# A nanobody against the helix and strand of a HicB antitoxin

The site on this HicB family antitoxin from Actinomycetes posed a mixed chemical problem: a helix rich in acidic side chains lay beside a strand bearing bulky hydrophobic ones. A binder had to accommodate both without burying unpaired charges. All structures and binding effects here came from computer models of the interface, not from measurements.

Target sequence: MSKAVGTPRLADRFSYSVSYSTDDGSFVATVAEFPSLSWIAEERRAAEDGLVAVVEEVLLDMEHSGESVPQPFGERVFSGKFNLRLPTSLHRELALRAEREHQSLNTVVVSLLSRRT

Starting nanobody: QVQLVESGGGSVQAGGSLRLSCAASGRTFSKLIMAWFRQAPGKERENVAVIAGRTGYEYYAESVKGRFTISRDNAKNTVYLQMNSLKPEDTAVYYCAAIDLGALRISFKDGTDYWGQGTQVTVSS

The two are predicted to dock like this:
């Protein structure tokens, strides 16, 4: 019903998850950008709303202290390039596979990672 | 360090009211998330209510919604729990608790930083 609302608050733009914990008999909210934070409540919406409120408090404290706030994962730009260092035995295995399959090392690595993610 | 001192506990008849107070000292009060917990004999300690420092967010356990109200007075460094329509099931030791947001902490279940000594509330039928 909030069609007139502008850009969501920063706290609303982070990657929240809510799951039910059988051990606790409660809903547990977490947020990827702040791995040490969680919130527990008897209802799913209350767990999420509580965590959003905690994140808002943390953001205000970080701004007051001059700390950099994390960028929401959904807003990050990823080039697709990074440096990878491997054990020498794994490097050899991948190189042998690449030779056998007539593909670049990069292509073999991407293919294998795509099957597991 | 933060020190928390509860007051206002006592005995009341069912249907009555009590107001608990928790005075905080040491750290900047406005940065603390404040909470009330209670522990009845033979039971685990449970969260009753929470109030955030700056956003004003409030949370209540389902068993107390509509009957209890948490509030804070930042000028007096004090958090309150107004308990109305008290039932015998509300009988417990009530604890004030705080999380200091400056260090980024786990939820109240696992990471409450500071606790008061507790104040007894007894509700008779």
């Amino acid at each position: 019903m909030s069609k007139a609302v502008g850009t969501p608050r920063l706290a609303d733009r982070f990657s929240y998850s809510v799951s039910y914990s059988t051990d606790d008999g409660s809903f547990v909210a977490t947020v990827a950008e702040f791995p040490s934070l969680s919130w527990i409540a008897e209802e799913r919406r209350a767990a999420e709303d509580g965590l959003v409120a905690v994140v808002e408090e943390v953001l205000l404290d970080m701004e007051h202290s001059g700390e950099s706030v994390p960028q929401p994962f959904g807003e990050r730009v990823f080039s697709g390039k990074f440096n990878l260092r491997l054990p020498t035995s794994l490097h050899r295995e991948l190189a042998l596979r690449a030779e056998r399959e007539h593909q670049s090392l990069n292509t073999v690595v991407v293919s294998l990672l795509s099957r597991r993610t | 360090q933060v020190q928390l001192v509860e007051s206002g506990g006592g005995s009341v008849q069912a249907g009555g009211s009590l107001r608990l107070s928790c005075a905080a000292s040491g750290r900047t009060f406005s940065k603390l998330i404040m909470a009330w917990f209670r522990q009845a004999p033979g039971k685990e300690r449970e969260n009753v209510a929470v109030i955030a420092g700056r956003t004003g967010y409030e949370y209540y356990a389902e068993s107390v919604k509509g009957r209890f109200t948490i509030s804070r007075d930042n000028a007096k460094n004090t958090v309150y729990l107004q308990m109305n329509s008290l039932k015998p099931e509300d009988t417990a030791v009530y604890y004030c608790a705080a999380i200091d947001l400056g260090a980024l902490r786990i939820s109240f279940k696992d990471g409450t930083d500071y606790w008061g000594q507790g104040t007894q509330v007894t509700v008779s039928s």

Residues are numbered sequentially along each chain, not by an antibody scheme. The starting nanobody had no reliable modelled pose, and served as the current lead until a mutant displaced it.

## The binding loops and the acidic helix

Lys31Tyr/Phe108Ile/Lys109Tyr, in CDR1 and CDR3, was predicted to bind worse than the start. Neither design settled into a credible pose, so contacts could not explain the difference.

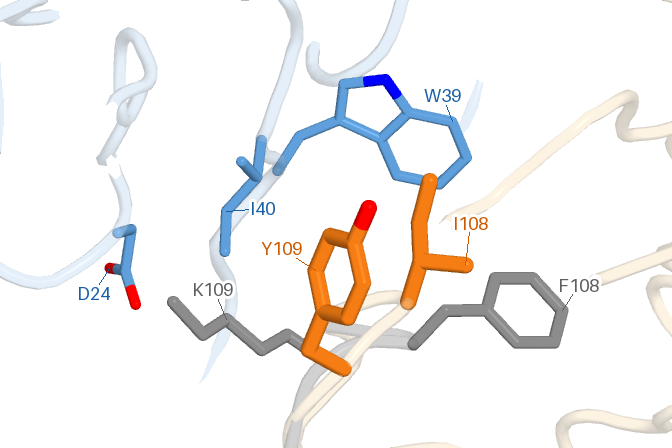
Lys109Tyr and Phe108Ile near target Asp24, Trp39 and Ile40, with old side chains gray, new ones orange and target residues blue, as in all close-ups. Each close-up shows one of several predicted models, with close polar atoms joined by dashes; the discussion ignores those that don't recur across predictions.

Gly53Pro/Arg105Thr was predicted to bind better and became the current lead. A defined pose emerged, with Pro53 in CDR2 resting on the target's Glu57 and Thr105 in CDR3 grazing its Ser36. Replacing flexible glycine with proline may have steadied CDR2, though neither swap was tested alone.

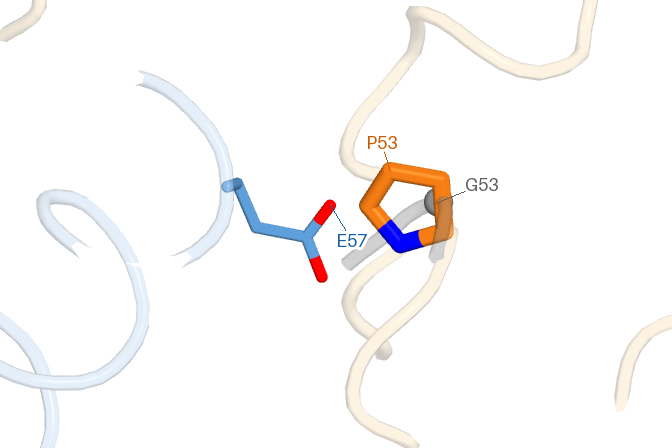
Gly53Pro beside target Glu57.

Thr55Lys/Tyr57Phe, both in CDR2, was expected to be a much weaker binder. Thr55 had hydrogen-bonded to the target's Glu57, while Tyr57 had lain against its Asp49, Gly50 and Ala53. Both swaps removed a hydroxyl, and the pose became uncertain again, despite the added positive charge.

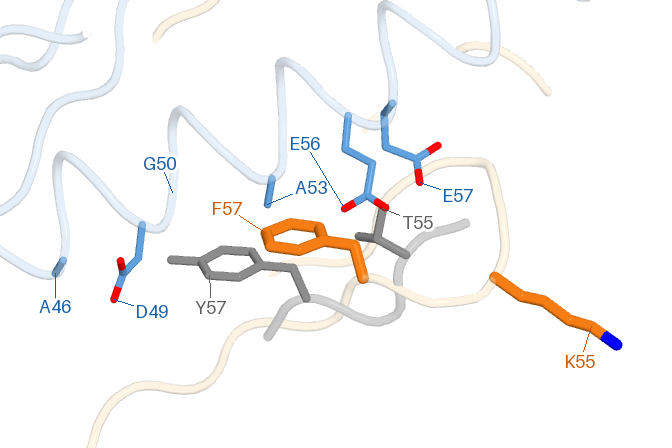
Tyr57Phe and Thr55Lys with target Asp49, Gly50, Ala53, Glu56 and Glu57.

Thr55Asn/Gly102Arg was predicted to boost binding, and both swaps were kept. Asn55 retained the backbone hydrogen bond to the target's Glu57 and, in place of threonine's side-chain bond there, bonded to Glu56 and the Ala53 backbone. A short amide plausibly suited this polar patch. In CDR3, Arg102 just reached the target's Asp61, where glycine had made no lasting contact.

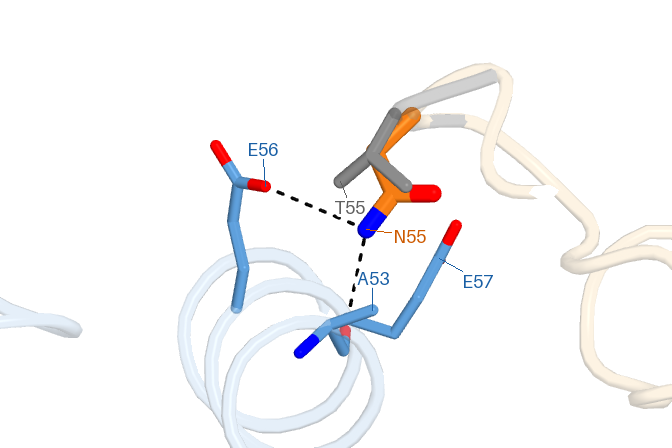
Thr55Asn with target Ala53, Glu56 and Glu57.

## The strand edge and the helix flank

Predicted affinity was lower for Ile106Asp/Lys109Leu, in CDR3. Ile106 had paired its backbone with the target's Ser36 and Ser38 and leaned on Leu37, whereas aspartate only brushed Ser38. Leu109 gave up lysine's contact with target Asp24 and most of that with Ile40. A carboxylate was probably a poor fit for the partly hydrophobic strand.

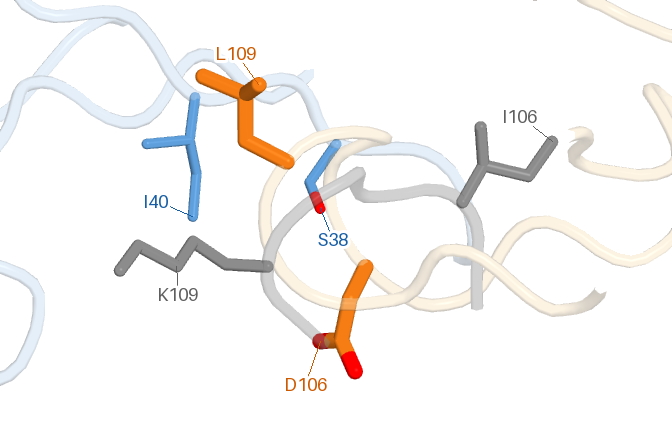
Ile106Asp and Lys109Leu near target Ser38 and Ile40, with the old binder overlaid on the new pose.

Arg54Asn/Phe108Gly was predicted to be deleterious. Asn54 added a hydrogen bond to the target's Glu57 but lost arginine's reach to Leu60. Glycine removed the ring that had covered target Trp39, and the binder's Ile106 lost its backbone pairing, suggesting that the ring had helped hold CDR3 in place.

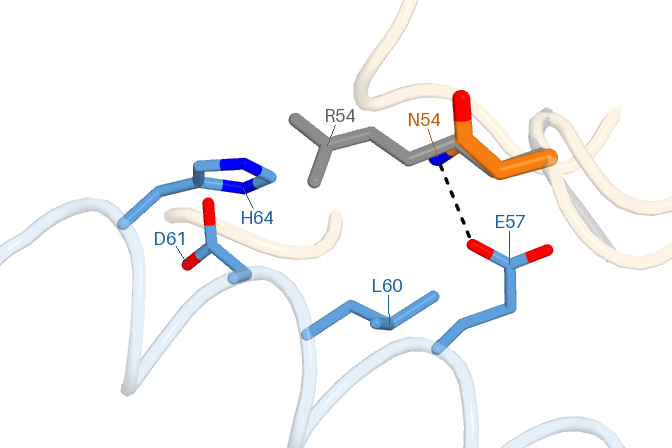
Arg54Asn with target Glu57, Leu60, Asp61 and His64.

Asn55Arg/Lys109Pro was also predicted to diminish binding. Arg55 lay against the target's Glu56 and Glu57 without asparagine's bonds to Glu56 and Ala53, and Pro109 kept contact with target Ile40 but not Asp24. New backbone bonds from the binder's Phe108 to the strand apparently did not compensate.

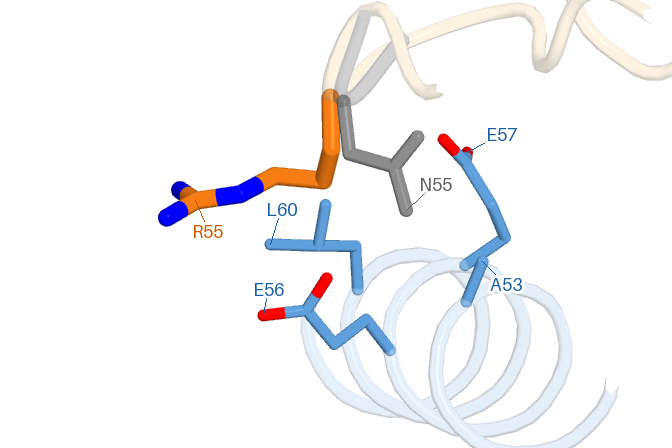
Asn55Arg with target Ala53, Glu56, Glu57 and Leu60.

Lys31Phe/Leu104Ile was predicted to bind far worse. Lys31 in CDR1 had formed a salt bridge with the target's Asp61, and phenylalanine merely pressed an uncharged ring against it. Ile104 preserved the backbone bond to target Ser36, making the lost ion pair the likelier cause.

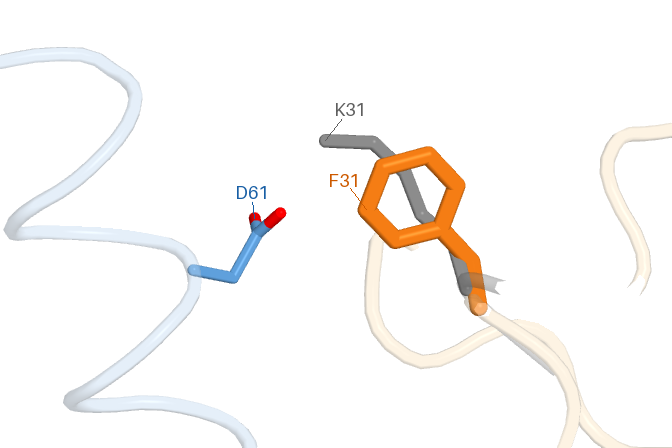
Lys31Phe beside target Asp61.

Ala52Leu/Leu104Ala/Ile106Val was expected to be a much stronger binder and became the current lead. Ala52 in CDR2 had touched only the target's Glu57, but leucine also covered the small nonpolar residues Ala53 and Val54. The pose shifted, moving CDR3 along the strand: Ala104 paired with the backbone of target Ser38, and Val106 paired with Ser38 and Ile40 while contacting Trp39.

The binder's Leu101 and Arg102 also gained contact with target Val58, while Phe108 left Trp39. Fuller helix coverage and the new strand register probably worked together, although no single swap could be credited.

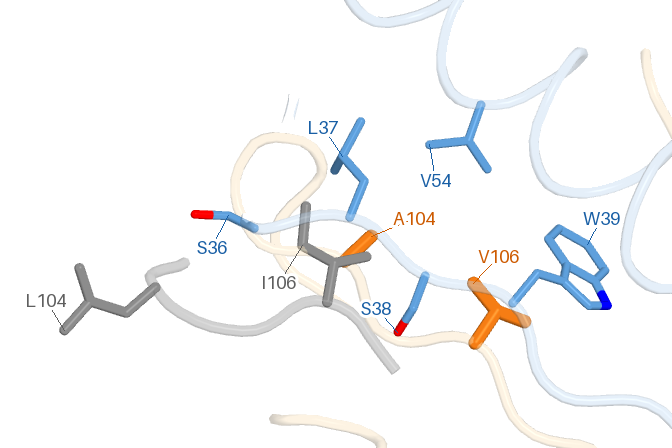
Ile106Val and Leu104Ala with target Ser36, Leu37, Ser38, Trp39 and Val54, with the old binder overlaid on the new pose.

## The helix face and its neighbours

Leu52Ile/Arg54Ile lowered predicted affinity. Both isoleucines kept their predecessors' contacts on the helix, but the binder's Asn55 lost its hydrogen bond to target Glu56. Branching close to the backbone may have disturbed CDR2, and a positive charge near the acidic helix was gone.

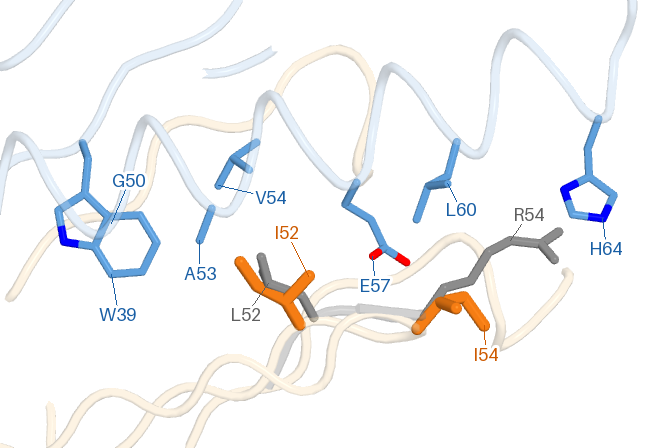
Leu52Ile and Arg54Ile with target Ala53, Val54, Glu57 and Leu60.

Leu52Ala/Phe108Trp was predicted to be strongly deleterious. Alanine uncovered the target's Ala53 and Val54. Phe108 had nestled among target Ser26, Ile40, Ala41 and Glu42, with a backbone bond to Ile40; tryptophan kept only the packing against Ile40, perhaps because it was too large. The binder's Val106 also lost its strand pairing.

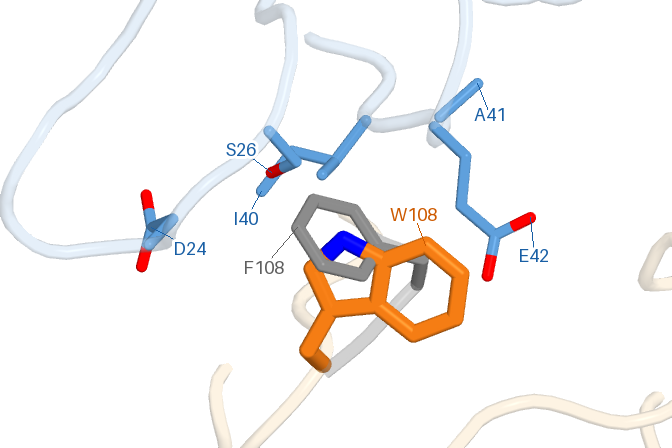
Phe108Trp with target Ser26, Ile40, Ala41 and Glu42, with the old binder overlaid on the new pose.

Pro53His/Asn55Arg/Leu101Ile was expected to be a far weaker binder. His53 exchanged proline's packing on target Glu57 for a backbone bond. Arg55 gained a salt bridge to the target's Glu56, but lost the Ala53 bond and approached the like-charged Arg9. Ile101 in CDR3 matched leucine's contacts with target Glu57, Val58 and Asp61, which pointed toward the CDR2 swaps.

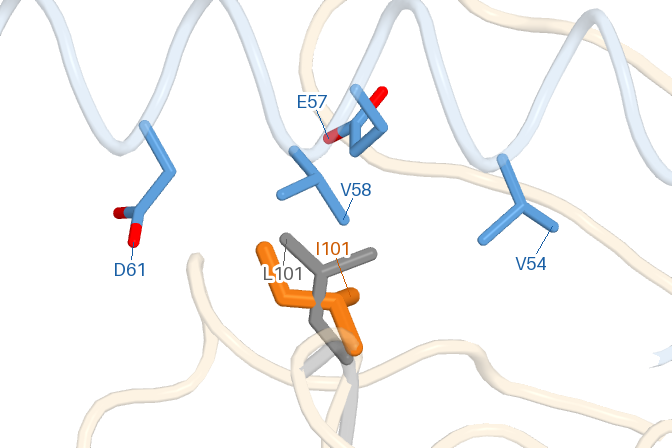
Leu101Ile with target Val54, Glu57, Val58 and Asp61.

Predicted affinity was also much lower for Leu52Tyr/Arg54His. Tyr52 kept leucine's contacts and bonded to the backbone of target Gly50, while His54 added a bond to target Glu57. Elsewhere, the binder's Ala104 lost its pairing with Ser38, and its Tyr59 and Leu101 left Trp39 and Asp61, respectively. The bulkier ring at 52 may have pushed the other contacts out of alignment.

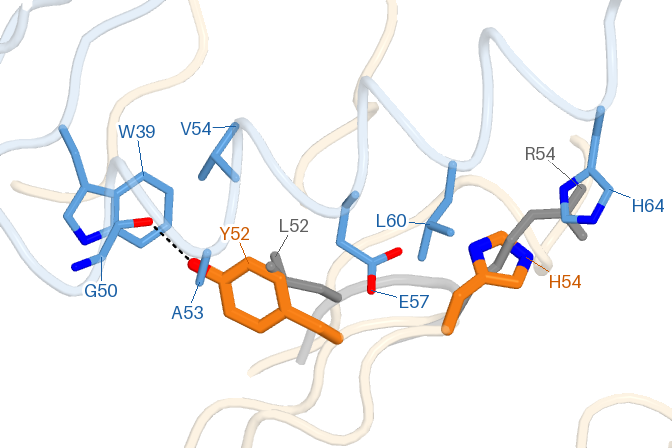
Leu52Tyr and Arg54His with target Gly50, Ala53, Val54 and Glu57.

## CDR3 and the rim of the site

Thr105Arg/Lys109Thr was predicted to be neutral and was not adopted. Arg105 lost threonine's hydrogen bond to target Ser38, and Thr109 lost a marginal contact with Asp24. The binder's Phe108 loosened, while its Tyr57 and Tyr59 gained contacts with target Trp39 and Ala46, respectively, possibly offsetting the losses.

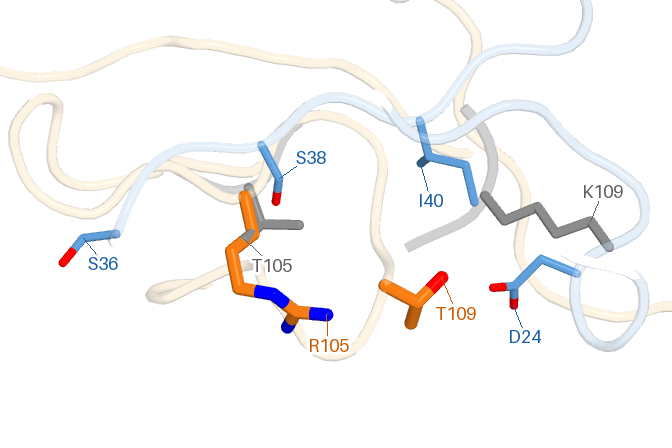
Thr105Arg and Lys109Thr near target Asp24, Ser36, Ser38 and Ile40.

Val50Asp/Tyr59Asp/Val106Gln was predicted to diminish binding. All three original side chains had contacted the target's Trp39. In CDR2, Asp50 now set a charge against that ring and Asp59 scarcely reached it. Gln106 still touched it and bonded to the target's Ile40 backbone, but lacked valine's backbone pairing. The indole seemed to prefer nonpolar neighbours.

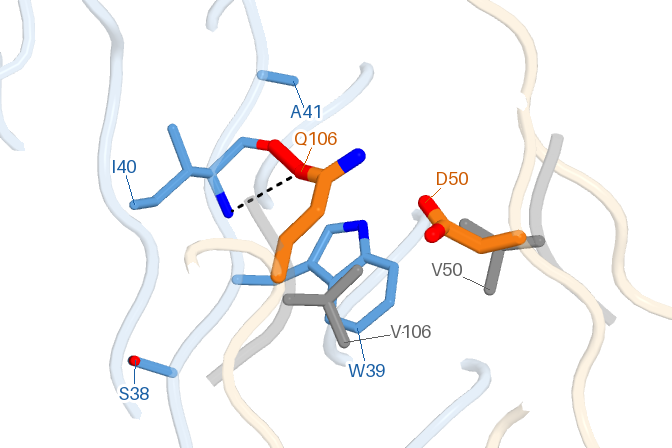
Val106Gln and Val50Asp with target Ser38, Trp39, Ile40 and Ala41.

Lys31Arg/Phe108Tyr left predicted affinity about the same, so the current lead stayed. Arg31 preserved the salt bridge to target Asp61 and added a hydrogen bond to Ser65, while Tyr108 reproduced phenylalanine's contacts. Each swap conserved what probably mattered: a positive charge and a six-membered ring.

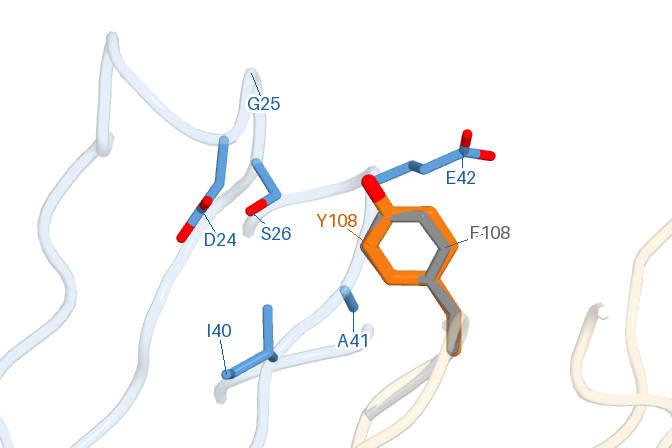
Phe108Tyr with target Ser26, Ile40, Ala41 and Glu42.

Tyr59Gly/Leu101Met/Arg102Tyr was predicted to bind much worse. Glycine abandoned the target's Trp39, whereas Met101 kept leucine's contacts. Tyr102 still lay against target Val58 and Met62, but offered only a hydrogen bond to Asp61 where arginine had formed salt bridges with Asp61 and Glu67. The losses of charge pairing and aromatic cover were both plausible causes.

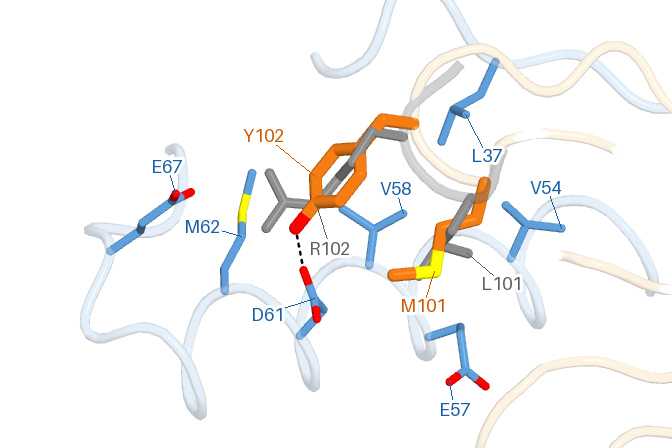
Arg102Tyr and Leu101Met with target Glu57, Val58, Asp61, Met62 and Glu67.

## What the site asked of a binder

The best design overall carried Ala52Leu/Gly53Pro/Thr55Asn/Gly102Arg/Leu104Ala/Arg105Thr/Ile106Val. It had a confidently modelled interface and was predicted to bind far better than the start.

Final nanobody: QVQLVESGGGSVQAGGSLRLSCAASGRTFSKLIMAWFRQAPGKERENVAVILPRNGYEYYAESVKGRFTISRDNAKNTVYLQMNSLKPEDTAVYYCAAIDLRAATVSFKDGTDYWGQGTQVTVSS

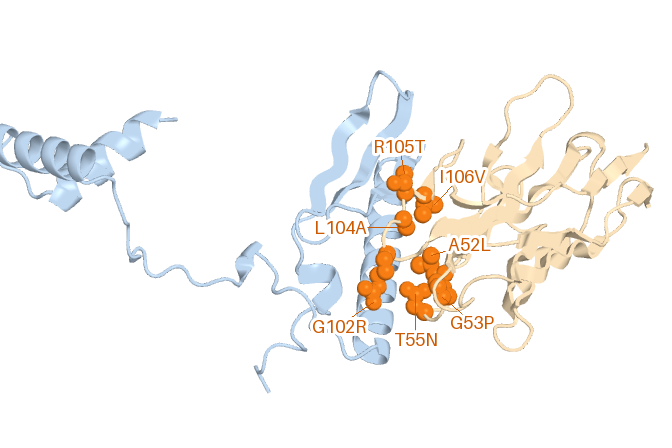
The whole final complex, with the target pale blue, the binder pale orange and side chains that differ from the start as orange spheres.

On the helix, the predictions favored leucine at binder position 52 over the target's Ala53 and Val54, followed by Pro53, Arg54 and a short polar Asn55 around its Glu56 and Glu57. They favored positive charge where it had a well-placed partner: lysine or arginine at 31 against target Asp61, and arginine at 102 against Asp61 and Glu67, beside the binder's nonpolar Leu101.

On the strand, they favored small Ala104 and Val106 pairing with the target backbone at Ser38 and Ile40, and phenylalanine or tyrosine at 108. The binder's Val50, Tyr59 and Val106 supplied nonpolar cover for target Trp39. Positions 105 and 109 appeared more tolerant in this pose.

The predictions disfavored mutants with acids beside the target's Trp39, long cations at binder position 55, uncharged rings at 31 or 102, or a poor size match at 52 or 108. Because swaps always came in groups, these preferences remained inferences, but extra hydrogen bonds did not appear to make up for lost strand pairing or salt bridges.